A binder for this site on a Methylobacterium thioesterase superfamily protein faces a mixed chemical problem. The target's strands expose hydrophobic side chains beside charged ones, and the neighbouring loops add arginines and backbone polar groups. Covering the greasy surface displaces water, but any polar group buried along the way needs a new partner.

Target sequence: MSSEPPAAVPDWGAPVIRTIAMPADTNPAGDIFGGWLMAQMDLAAGNVAARRARGRCATIAVEGMTFLHPVSVGDEVSLYARIVAVGRSSIRIQIEAWRRARESEETIKVTQALFTFVAIDKDRRPRPVPPEPAPPTAGDNGGFGAWSV

Starting minibinder, 64 residues: GIVTKEMTLKELREFLLFLNRVLDFEKEEDLDMFDDVVEQYYENMQKPDDEIVTVTYRLSKRLQ

Structure prediction before any mutation:
């Protein structure tokens, strides 16, 4: 590992998934199977893609998936996602999985991957990714600190 | 420029995966090329792998 300051989770907002690794997901040595973690990453990426596309997406590819550290039963696992590119119909999402042992404040990156999705219609044909919605106006009280309710 | 080529569906899938690895998705030309090829793949994906398909896409100058 690095001799640098402790790594910190990415500055991408709240995790898309936060969960506890369970005994049913372990190999005989007590480590969580990579397959379980891959499934969590797919769920996180798919959730972000579908929200951004406001509809169905299909996975085209997953690149650069690495398993950097094991996950143990009881670890808190947090999945962070960031959209890194949006084309006419494609969405690329970076996913990082981080663990924290129950009794520790230290978080460690355990897996990362880059997911590519295509937005599709009901006939499974590519469709445009809609534009991002405009931010809420001040009058809708959607913002933090709206104490004048 | 616009490119029109014939290839098998298998080759088209491999081309799409190659582009996914090599394109710079912060560049508009690369995004346009990628999305063109995605659309060609989805139009043809129900065909047998060895069927020849005609694909048309905008070639990114980065790949020339």

Every structure and outcome here reflects a model's prediction, and none is a laboratory measurement. Each trial makes one mutation in the current lead, the best binder so far.

What happens with D35Q, in the binder's second helix? Result: The variant is less likely to bind, by the model. D35 rests against target G87 and R88 and hydrogen bonds to S90 and the backbone of R88 and S89. With glutamine, the model finds no reliable placement, suggesting that this loop suits a short carboxylate.

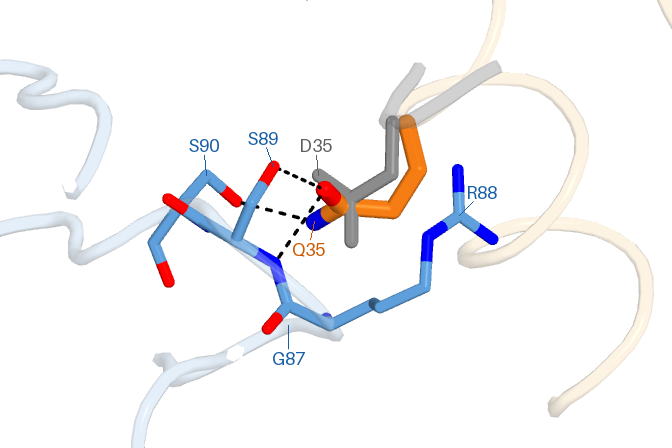
D35Q, with the old side chain gray, the new one orange, and target G87, R88, S89 and S90 blue. Only one of the repeated predictions is pictured each time, with dashes for its possible hydrogen bonds; the text counts only contacts that most of the models share.

How does Y42R, further along that helix, fare? Result: It is predicted to impair binding. Y42 lies against target V118 and P126, whereas the arginine variant cannot be docked with confidence. A flexible, charged side chain is probably a poor substitute for a ring on this nonpolar patch.

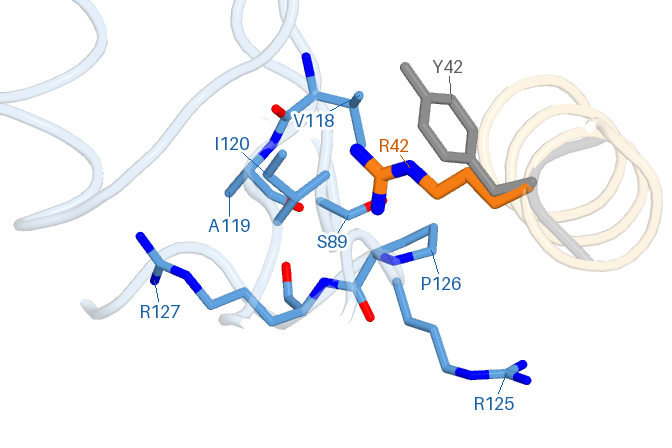
Y42R laid onto the earlier design's pose, near target V118, I120 and P126.

What does D36Y, also in the second helix, do? Result: The prediction is essentially unchanged, and D36 stays. Its salt bridge to target R88 gives way to a glancing tyrosine contact, so this charge pair appears dispensable.

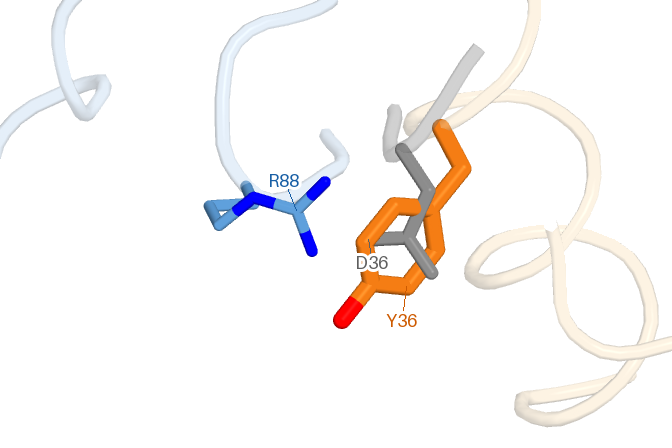
D36Y beside target R88.

What if F34L exchanges a ring on that helix for an aliphatic chain? Result: The two come out level in the prediction, so F34 remains. Phenylalanine contacts target I60, S90 and T116, while leucine settles against R92. One set of packing contacts may compensate for the other.

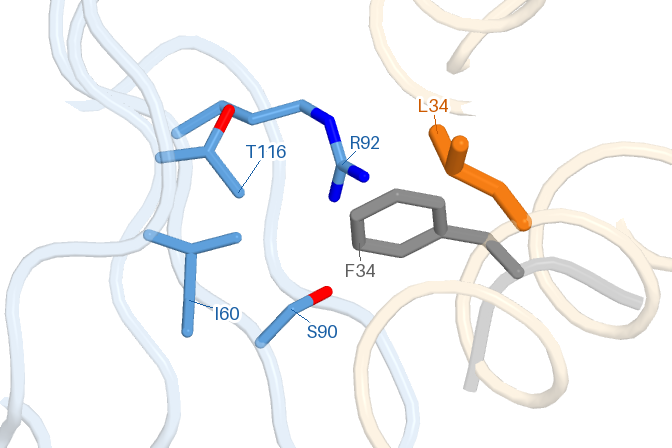
F34L among target I60, S90, R92 and T116.

How about D32Y, early in the second helix? Result: It is computed to be unfavorable. D32 only grazes target R88, yet the tyrosine variant has no convincing bound arrangement. So faint a contact does not explain the loss.

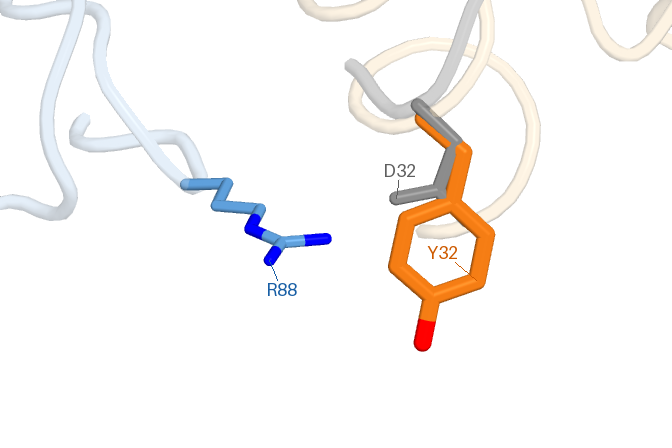
D32Y near target R88.

What follows from F25W, in the loop between the binder's helices? Result: Predicted binding holds steady, and the mutation is not kept. Both rings lean on target R92, and the larger one brings no evident advantage.

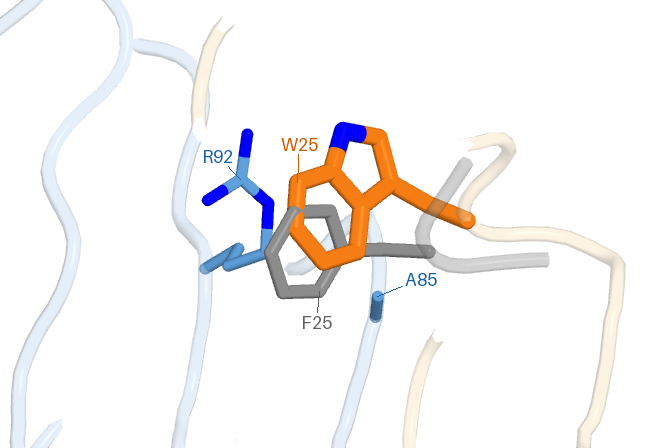
F25W with target A85 and R92.

Where does E39W, in the second helix, rank? Result: It comes out behind in the prediction. E39 forms a salt bridge with target R88 and touches P126, while tryptophan leaves the binder's placement uncertain. Lost charge, added bulk or both could be responsible.

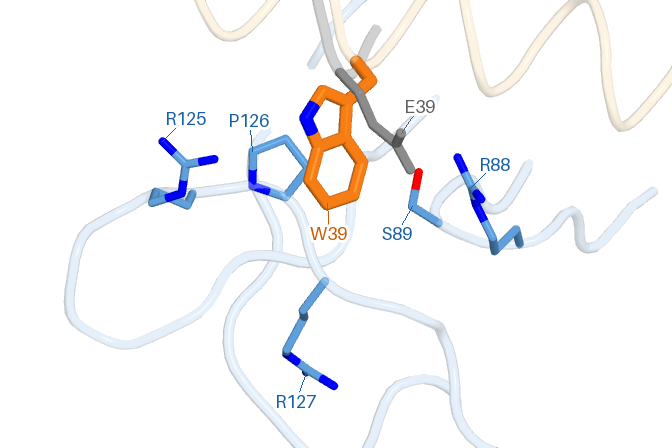
E39W near target R88, S89 and P126.

What does N20I do in the first helix? Result: It is computed to be neutral, leaving the current lead in place. N20 hydrogen bonds to target E63, R92 and T116, whereas isoleucine simply rests against E63. Perhaps asparagine's bonds barely repay the cost of shedding water.

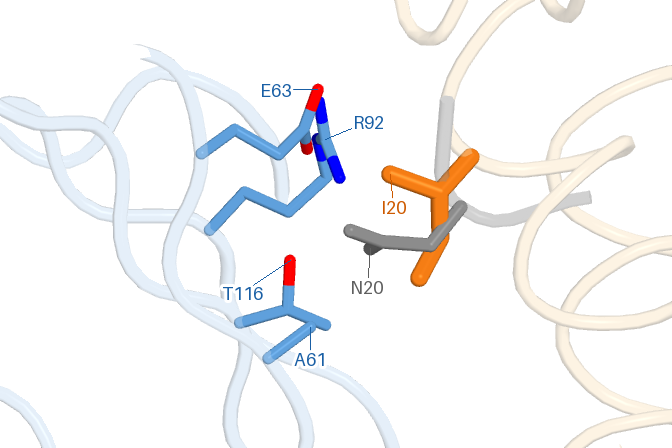
N20I among target A61, E63, R92 and T116.

And N20S, at the same position? Result: It is predicted to improve binding greatly and becomes the current lead. Serine gives up the hydrogen bond to target T116, keeps those to E63 and R92, and adds one from its own backbone to R92. A smaller polar residue may let the helix sit more snugly. Contacts shift along the second helix too, but the same shifts appear in neutral trials.

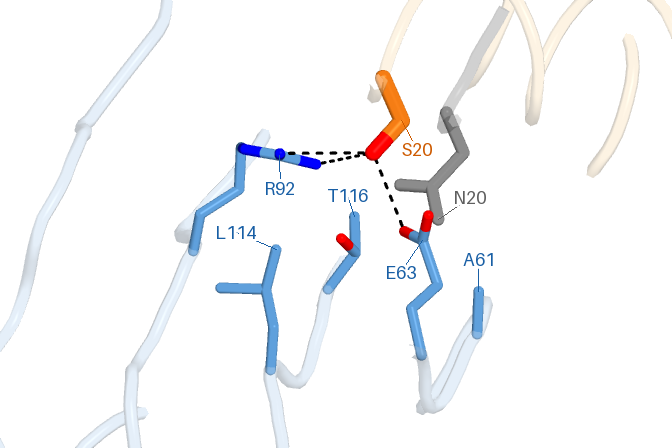
N20S with target E63, R92, L114 and T116.

How does Y41V, in the second helix, compare? Result: This variant is more likely to bind, by the model, and V41 joins S20 in the current lead. Both side chains contact target I60, but with valine, binder Y42 regains its contact with target V118. Less bulk may help the neighbouring ring settle.

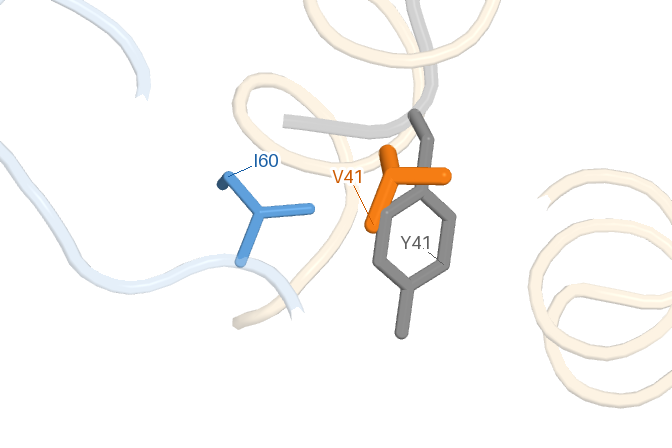
Y41V against target I60.

What happens when S20D brings a charge to the first helix? Result: It comes out far behind in the prediction. Serine's hydrogen bonds are replaced by a salt bridge to target R92, but aspartate also presses against the negative E63. Repulsion probably outweighs the new attraction.

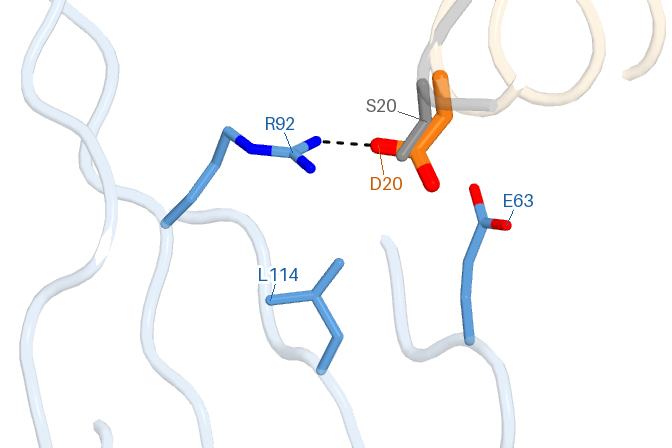
S20D near target E63, R92 and L114.

What about S20N, which restores the starting residue? Result: The reversal is computed to be unfavorable. Asparagine still hydrogen bonds to target E63 and R92, but its backbone bond to R92 is absent, and binder D35 loses its bond to the target S90 backbone. This fits the idea that serine's small size matters.

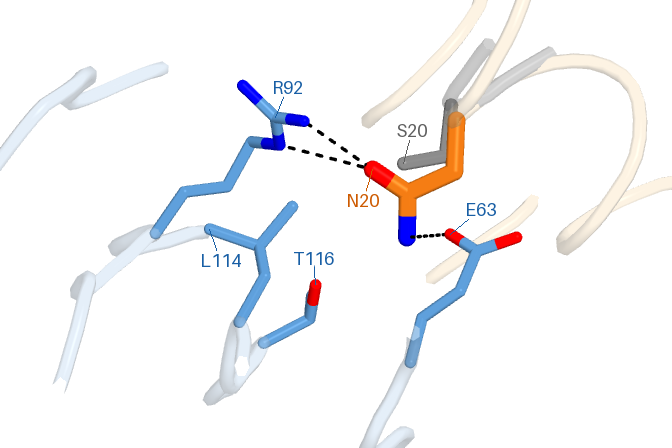
S20N among target E63, R92, L114 and T116.

How does F34I fare in the second helix? Result: It is predicted to impair binding severely. In the current lead F34 covers target S90, R92 and T116, while isoleucine scarcely reaches R92. Binder S20 and D35 each lose a hydrogen bond too. Since leucine is tolerated in the starting design, isoleucine's branching near the backbone may be the difficulty, though the backgrounds differ.

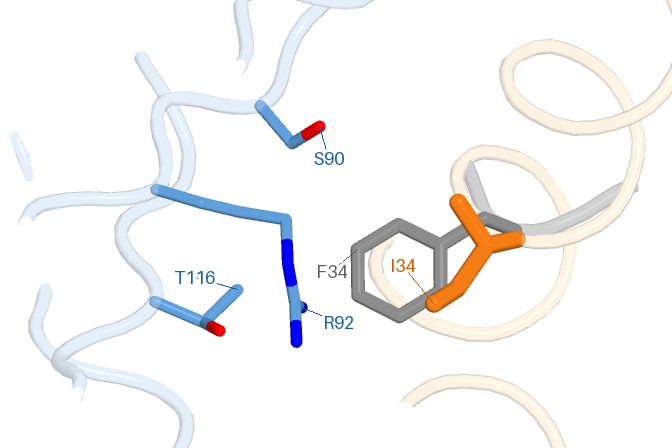
F34I with target S90, R92 and T116.

What does M45Q do, late in that helix? Result: The model sees little difference, and M45 stays. Methionine merely brushes target T59 and I60, and glutamine makes no lasting contact, as might be expected at the edge of an interface.

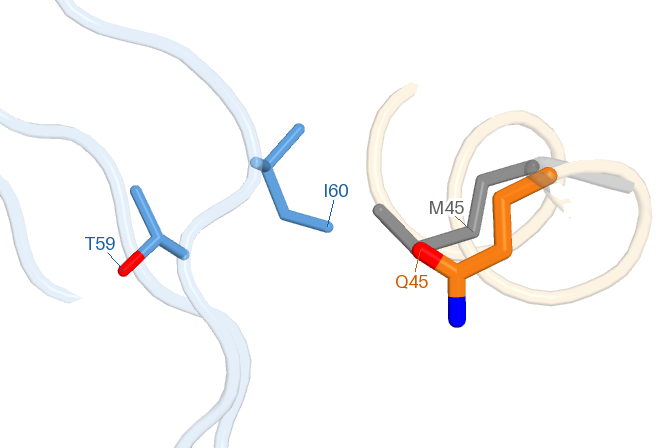
M45Q near target T59 and I60.

How does D32Y behave alongside S20 and V41? Result: The variant is again less likely to bind, by the model. In this background D32 forms a salt bridge with target R88, while tyrosine finds no regular partner. Losing the charge is a plausible cause.

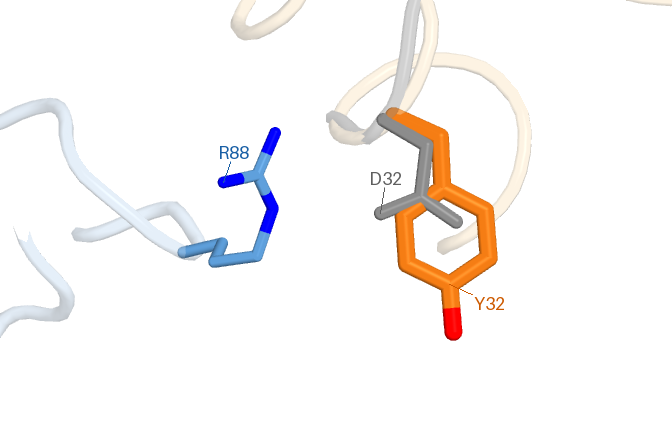
D32Y beside target R88.

What if D35F places a ring in the second helix? Result: It is computed to be strongly unfavorable. D35 now hydrogen bonds to the backbone of target R88, S89 and S90, as well as the S90 side chain. Phenylalanine cannot make these bonds, and no dependable complex emerges. Together with D35Q, this suggests a specific need for aspartate.

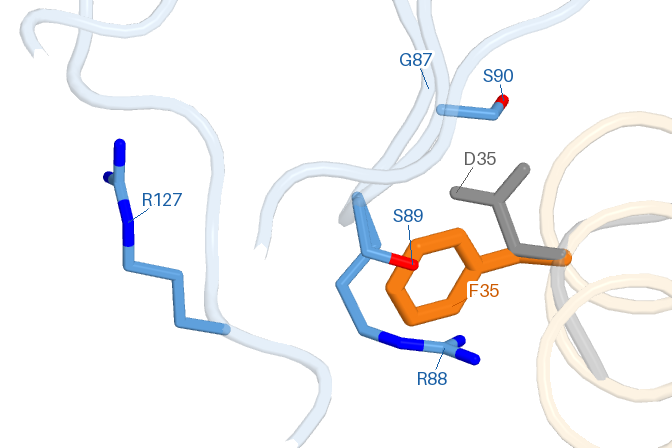
D35F laid onto the earlier design's pose, by target G87, R88, S89 and S90.

Where does D32L rank? Result: It comes out behind in the prediction. Leucine loses the salt bridge to target R88 without a stable replacement, binder D36 loses its own bridge, and D35 releases the target S90 backbone. The acid at position 32 may help organize this cluster.

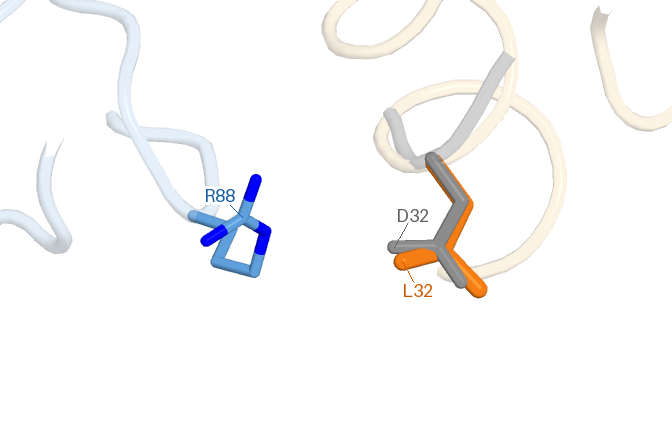
D32L near target R88.

What comes of V38A, midway along the second helix? Result: It is predicted to improve binding and is carried forward. Valine sits against target I60 and V118, which alanine only skims, while binder L16 comes back into contact with I60. Trimming this side chain may let the surrounding residues fit better.

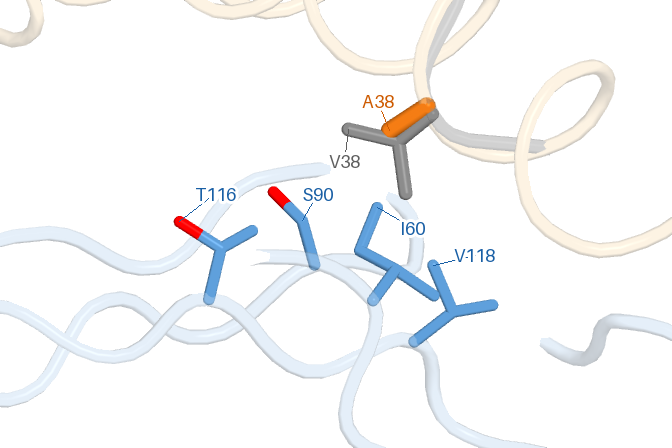
V38A among target I60, S90, T116 and V118.

The best design overall combines N20S, V38A and Y41V. It comes out far ahead of the start in the prediction, with a confidently modelled interface.

Final sequence: GIVTKEMTLKELREFLLFLSRVLDFEKEEDLDMFDDVAEQVYENMQKPDDEIVTVTYRLSKRLQ

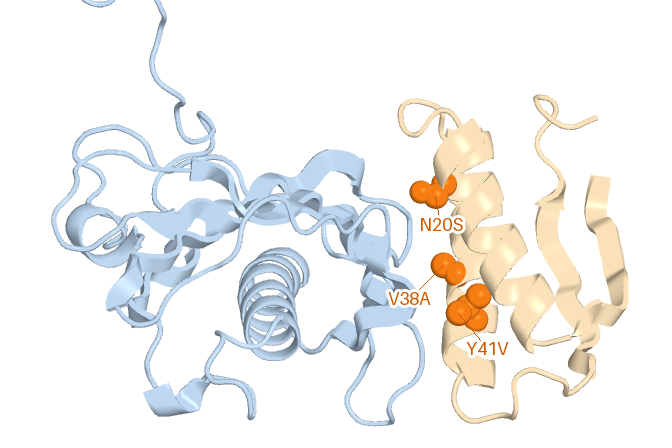
The final complex, with the target pale blue, the binder pale orange and the side chains that differ from the start as orange spheres.

Against the target loop around R88, the predictions favor an acidic face on the binder. D35 supplies hydrogen bonds to the loop's backbone, while D32 and E39 pair with the arginine. Every replacement tried at these three positions is unfavorable, whereas D36 tolerates tyrosine. Opposite target E63 and R92, they favor a small, uncharged hydrogen bonder at binder position 20: serine ranks above asparagine, and a negative charge there is best avoided.

For packing, the predictions favor binder F34 against target S90, R92 and T116, and binder Y42 against target V118 and P126. Leucine may serve at position 34, but isoleucine there and arginine at 42 are disfavored. Around target I60, they favor compact hydrophobic side chains on the binder, alanine at 38 and valine at 41, which appear to leave room for its L16 and Y42 to reach the surface.